# Reading the interface between a minibinder and Protease II

The target, Protease II: MSSVFKKTGISEQEQREISTIVFVKLAESGELDEAVITDHPKLFIEWNENWTGKAGAIVSEGGNLYRSIHDVLTTAQNTKPSETPSMWTQIGNPQEEYPEWYQPIGAHDAYSMGDKVSHNSKYWKSTVNNNVWEPGVYGWEEITE

The starting minibinder, 63 residues long: PPAPPGLSPRARRRWERRDRARRKRIEENVAILLEFLPGELPPSDYGKYLRAQAALIKLLKEN

The site is largely helical. Target residues V22, F23, L26 and L32 form a hydrophobic patch, and V4 and F5 form a smaller one. The target also presents polar Q15, R16 and S19, and a loop bearing acidic E31 and D33. The binder meets this surface with helix 1 and helix 2.

Every structure and binding effect described here is computed rather than measured. Each variant is compared with the parent, meaning the best design up to that point.

## 1. L59V

Binder L59, in helix 2, has no lasting contact with the target. Can shortening it to valine matter?

Prediction: The modelled interface improves greatly, and this variant becomes the parent. V59 only grazes target L26 and E31, while binder L50 and Q53 lose packing against target Q15 and I18, respectively. These contacts do not explain so large a gain.

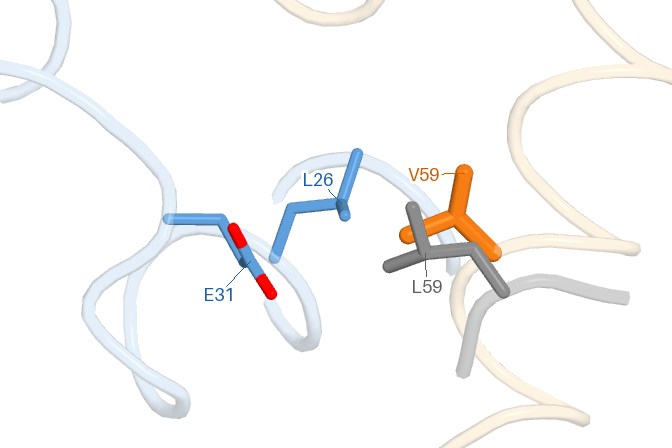
L59V with target L26 and E31, showing the old side chain in gray, the new one in orange and target residues in blue. Dashes in these pictures mark polar contacts in a single prediction; only those that persist from model to model count as bonds in the text.

## 2. I26H

Binder I26, in helix 1, brushes target E31 and L32. What happens with a histidine here?

Prediction: The swap is computed to be unfavorable. H26 hydrogen-bonds to the backbone of target E31, but the pose shifts. Although binder L37 gains contacts, binder R22 loses its salt bridge to target E31, and binder V30 leaves target F23. The losses probably outweigh the gains.

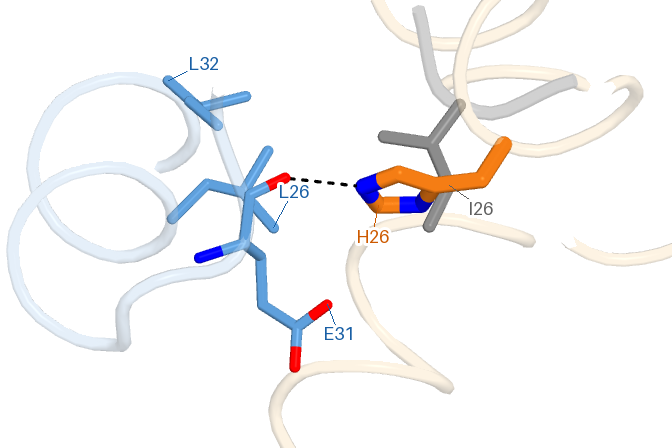
I26H with target L26, E31 and L32.

## 3. F36Y

Binder F36, in helix 1, makes faint contact with target R16. Does adding a hydroxyl change anything?

Prediction: Modelled binding is essentially unchanged, so F36 stays. Y36 rests more fully against target R16, apparently without net benefit.

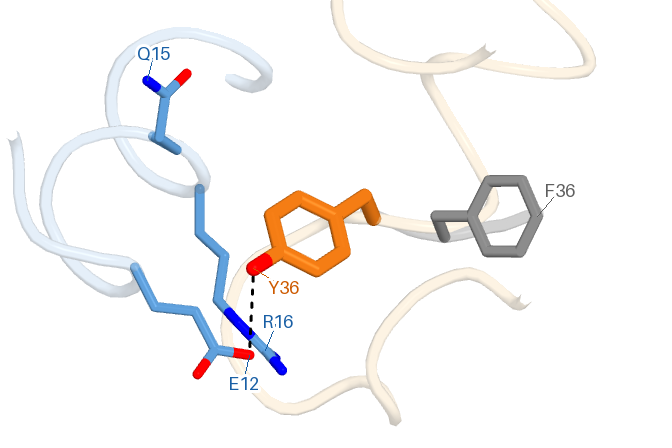
F36Y with target E12, Q15 and R16.

## 4. R22G+L41R

Binder R22, in helix 1, forms a salt bridge with target E31, and binder loop residue L41 skims target E12. What if the first becomes glycine and the second arginine?

Prediction: The modelled interaction gets weaker. The salt bridge disappears and R41 only grazes target R16, although binder L33, L37 and P38 gain contacts. The lost charge pair, glycine's poor helix propensity or repulsion between arginines could each contribute.

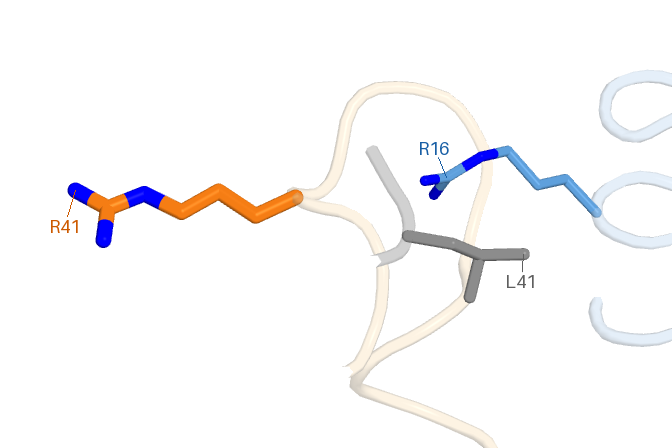
L41R with target R16, the parent superimposed on the new pose.

## 5. L37E

Binder L37, in helix 1, lies against target R16 and S19. How does glutamate fare beside that arginine?

Prediction: It is predicted to impair binding severely, and no reliable pose emerges. A salt bridge looks possible on paper, but partly burying a carboxylate may cost more than the pairing returns.

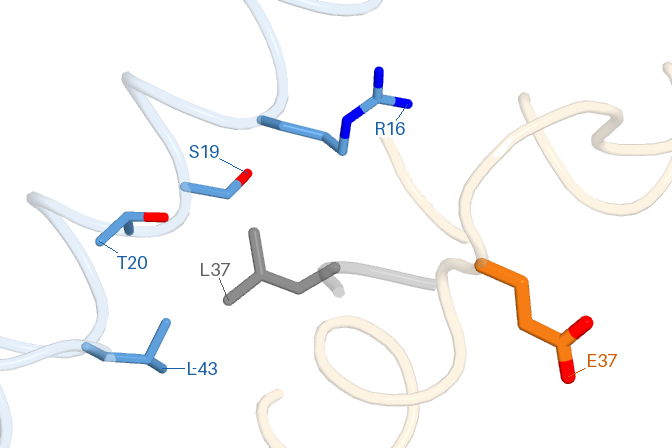
L37E laid onto the parent's pose, with target R16, S19, T20 and L43.

## 6. V30F

Binder V30, in helix 1, sits against target F23. What does a second aromatic ring do here?

Prediction: The modelled interface deteriorates sharply, leaving the binder's placement uncertain. Phenylalanine matches the patch's hydrophobic character, so size is the likelier problem.

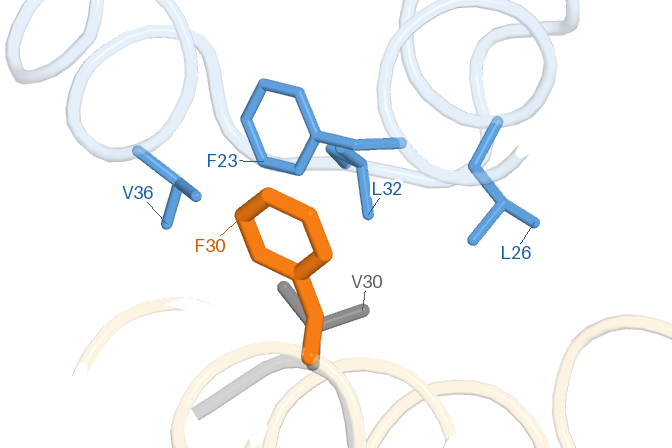
V30F laid onto the parent's pose, with target F23, L26, L32 and V36.

## 7. E27H+V30A

In helix 1, binder E27 lies near the like charge of target D33, and binder V30 contacts target F23. What follows from histidine and alanine in their places?

Prediction: The pair is computed to be roughly neutral and is not kept. H27 meets target L32 and D33 and hydrogen-bonds to the latter's backbone. A30 loses target F23 and scarcely reaches target L32. A gain and a loss may cancel, though neither swap is tested alone.

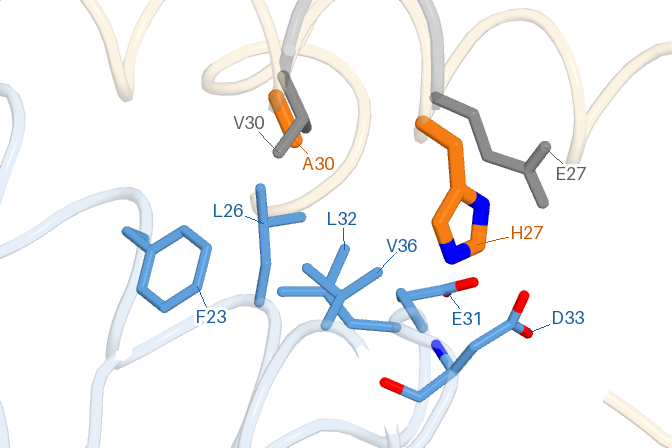
E27H+V30A with target F23, L32, D33 and their neighbors.

## 8. L60D

Binder L60, in helix 2, leans on target V22, K25 and L26. How does aspartate suit this mixed setting?

Prediction: The modelled interaction gets much weaker. D60 retains only target K25. Proximity to a positive charge apparently cannot replace leucine's coverage of the hydrophobic patch.

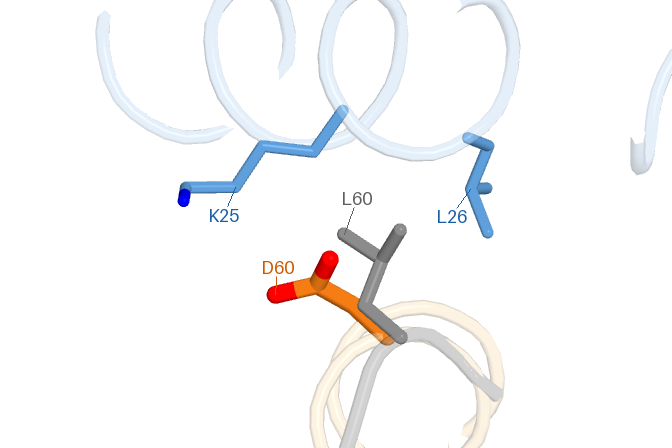
L60D with target K25 and L26, the parent superimposed on the new pose.

## 9. V30Y+L33K

In helix 1, binder V30 touches target F23, and binder L33 touches target S19. What do tyrosine and lysine bring?

Prediction: Together they are computed to be highly unfavorable, with no dependable pose. Tyrosine may crowd the site, as suspected for V30F, and lysine may bury a charge. Their shares of the loss cannot be separated.

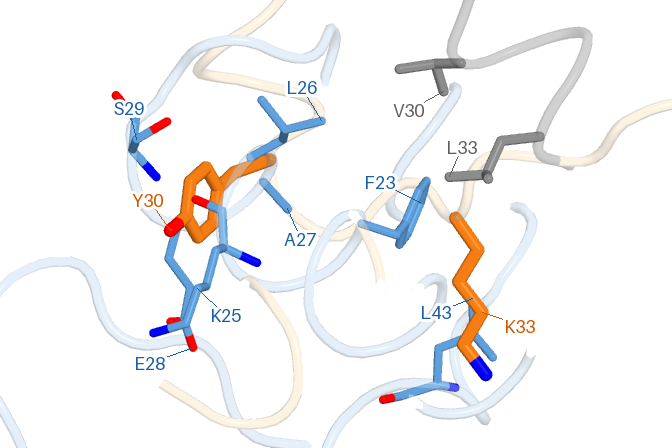
V30Y+L33K laid onto the parent's pose, with target residues including F23, L26 and L43.

## 10. L50F

Binder L50, in helix 2, now only brushes target Q15. What happens when it grows into phenylalanine?

Prediction: The swap is predicted to improve binding and joins L59V in the parent. F50 reaches target V4, F5, T8 and Q15. Binder F36 also gains packing with target F5 and E12, plus a backbone hydrogen bond to target R16. The new ring probably fills space that leucine leaves open.

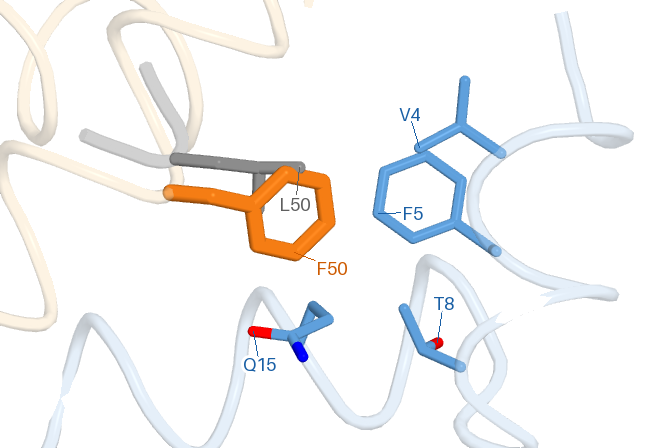
L50F with target V4, F5, T8 and Q15.

## 11. I26M+L56F

Binder I26 skims target E31 and L32, while binder L56, in helix 2, rests on target V22 and L26. How does the site respond to methionine and phenylalanine, both still hydrophobic?

Prediction: The modelled interface deteriorates greatly, and no trustworthy arrangement is found. The ring at position 56 may be too bulky, but methionine could also contribute.

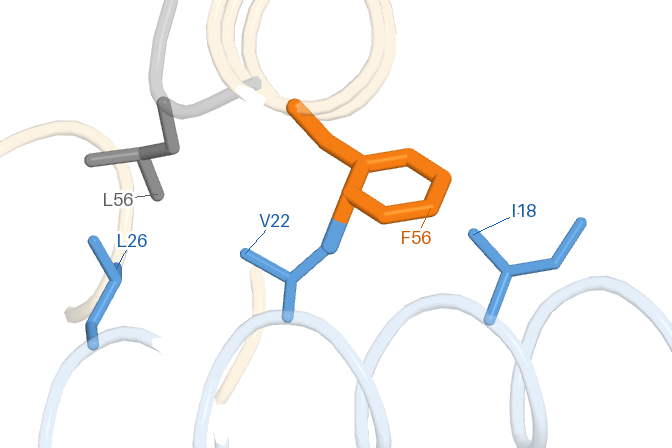
L56F with target I18, V22 and L26.

## 12. L33D

Binder L33, in helix 1, now lies across target S19 and V22. What does aspartate do between a serine and a valine?

Prediction: Expected binding is severely impaired, and the pose is unresolved. Aspartate probably removes nonpolar contact while placing a charge where water has limited access.

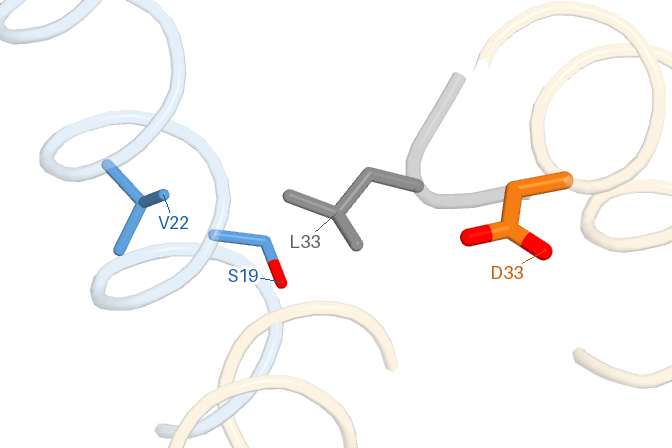
L33D laid onto the parent's pose, with target S19 and V22.

## 13. L34F

Binder L34, in helix 1, nestles against target F23 and H40. How does phenylalanine fare among these rings?

Prediction: The modelled interaction gets weaker. F34 keeps both partners and adds target L43 and I105. However, binder L33 loses target V22, and binder F36 loses target E12 and Q15. The larger ring may gain its contacts by displacing neighboring parts of the helix.

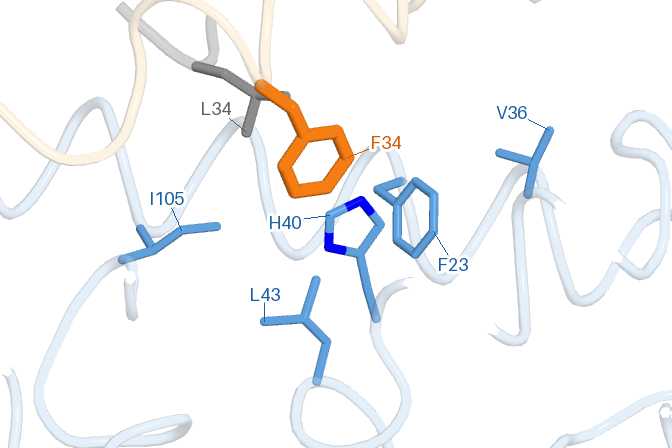
L34F with target F23, V36, H40, L43 and I105.

## 14. L56R

Binder L56 covers target V22 and L26 from helix 2. What is the effect of arginine, with its aliphatic stem and charged tip?

Prediction: This swap is computed to be strongly unfavorable and yields no reliable pose. A long, charged side chain probably suits this nonpolar surface poorly. Along with I26M+L56F, it suggests that both size and chemistry matter here.

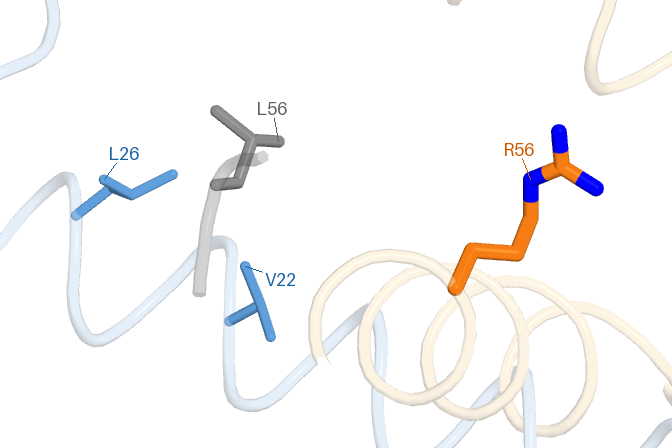
L56R laid onto the parent's pose, with target V22 and L26.

## 15. E27H+P38D

In helix 1, binder E27 still sits near acidic target D33, and binder P38 has no persistent partner. What comes of pairing histidine at 27 with aspartate at 38?

Prediction: The modelled interaction gets stronger, and both swaps enter the parent. H27 again contacts target L32 and D33, with a hydrogen bond to the latter's backbone, while D38 hydrogen-bonds to target H40. Binder R23 gains a salt bridge to target D33 and a hydrogen bond to the backbone of target E31. Reduced repulsion and the new polar contacts plausibly help, but the credit belongs to the pair.

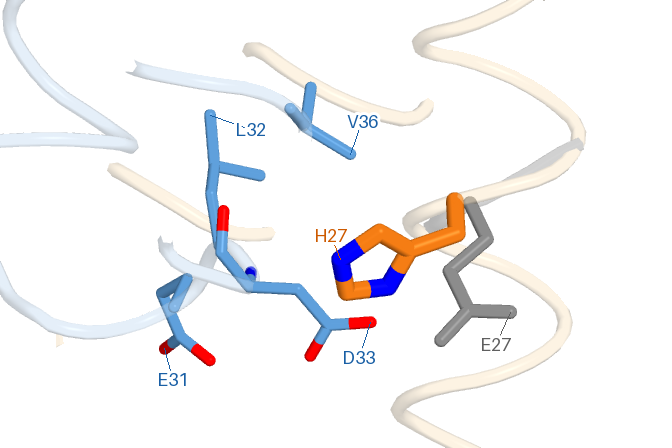
E27H with target E31, L32, D33 and V36.

## 16. Y46V

Binder Y46, in helix 2, spreads over target S2, V4 and F5. What changes with the much smaller valine?

Prediction: The modelled interface holds about level, and Y46 is retained. V46 contacts target M1 and V4, while binder Y49 picks up packing with target F5 and Q15, perhaps compensating for the missing ring.

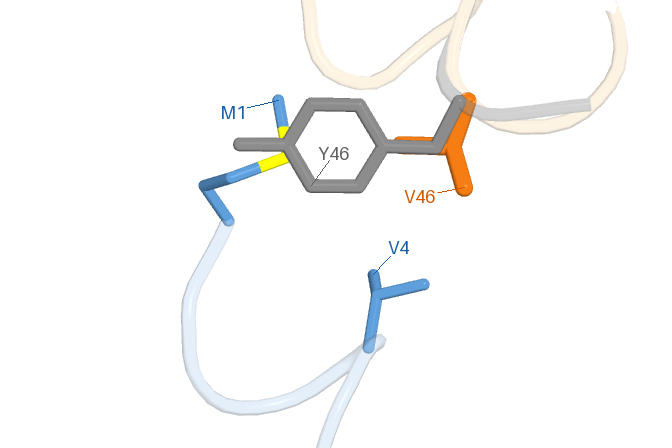
Y46V with target M1 and V4, the parent superimposed on the new pose.

## 17. L37W

Binder L37 touches target R16 and S19, and its backbone hydrogen-bonds to that arginine. How does tryptophan fare here?

Prediction: Computed binding stays about the same, so L37 remains. W37 keeps the interactions with target R16, reaches target L43 and hydrogen-bonds to target T20. Binder F36, Q53 and I57 lose interactions, which may offset the gains. Tolerance of this bulk suggests that charge underlies the L37E result.

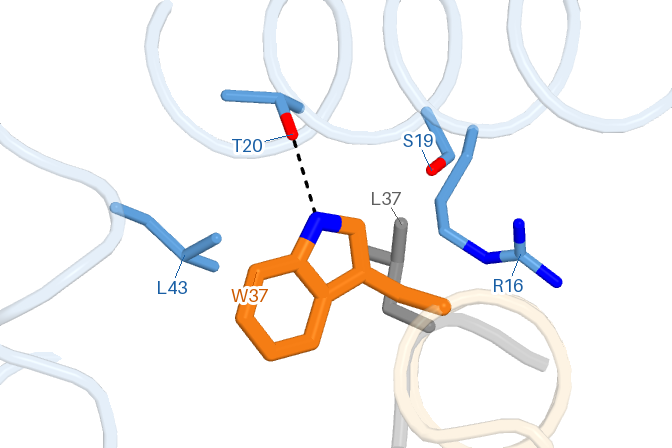
L37W with target R16, S19, T20 and L43.

## 18. H27K+F36D

In helix 1, binder H27 engages target L32 and D33, while binder F36 contacts target F5, E12, Q15 and R16. What happens with lysine near the target's aspartate and aspartate near its arginine?

Prediction: The pair is predicted to impair binding greatly. K27 only grazes target D33, and D36 scarcely meets target Q15, R16 and S19. Binder R23 loses its links to the acidic loop, and binder Y49 its hydrogen bond to the backbone of target Q15. Opposite charges seem a poor substitute for fitted rings, though either swap could dominate.

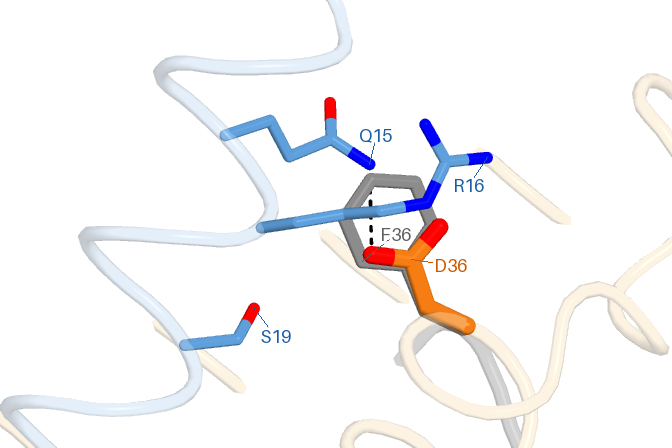
F36D with target Q15, R16 and S19, the parent superimposed on the new pose.

## What the target wants

The best design carries E27H+P38D+L50F+L59V and is predicted to bind far better than the start: PPAPPGLSPRARRRWERRDRARRKRIHENVAILLEFLDGELPPSDYGKYFRAQAALIKVLKEN

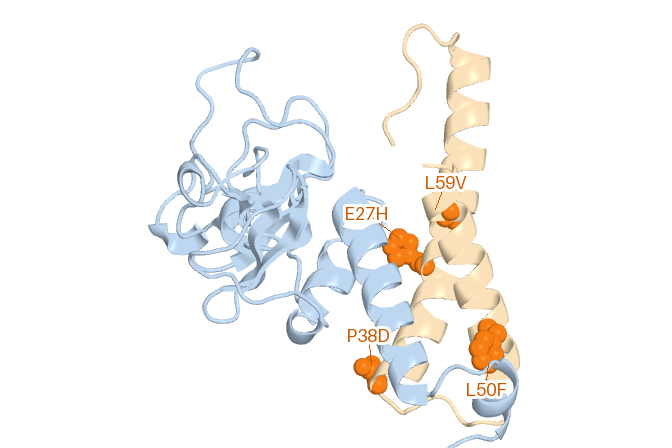
The final complex, with the target in pale blue, the binder in pale orange and side chains that differ from the start as orange spheres.

The predictions favor a core of moderately sized aliphatic side chains, with binder V30, L33, L34, L56, I57 and L60 covering target V22, F23 and L26. Binder position 37 accepts leucine or tryptophan. Aromatic rings suit the region around target F5, where binder position 50 prefers phenylalanine to leucine and binder F36 packs broadly, although the ring at position 46 is dispensable. Valine is favored over leucine at binder position 59, for reasons the contacts leave unclear.

Around this core, the favored design places polar partners: binder Y49 and Q53 hydrogen-bond to target Q15 and S19, and binder R22 and R23 pair with target E31 and D33. Binder H27 and D38, favored together, engage the acidic loop and target H40, respectively.

The predictions argue against charge at binder positions 33, 37, 56 and 60, and against aromatic bulk at 30, 34 and possibly 56. A nearby opposite charge or an extra contact is not enough reason for a swap if it disturbs the packing already in place.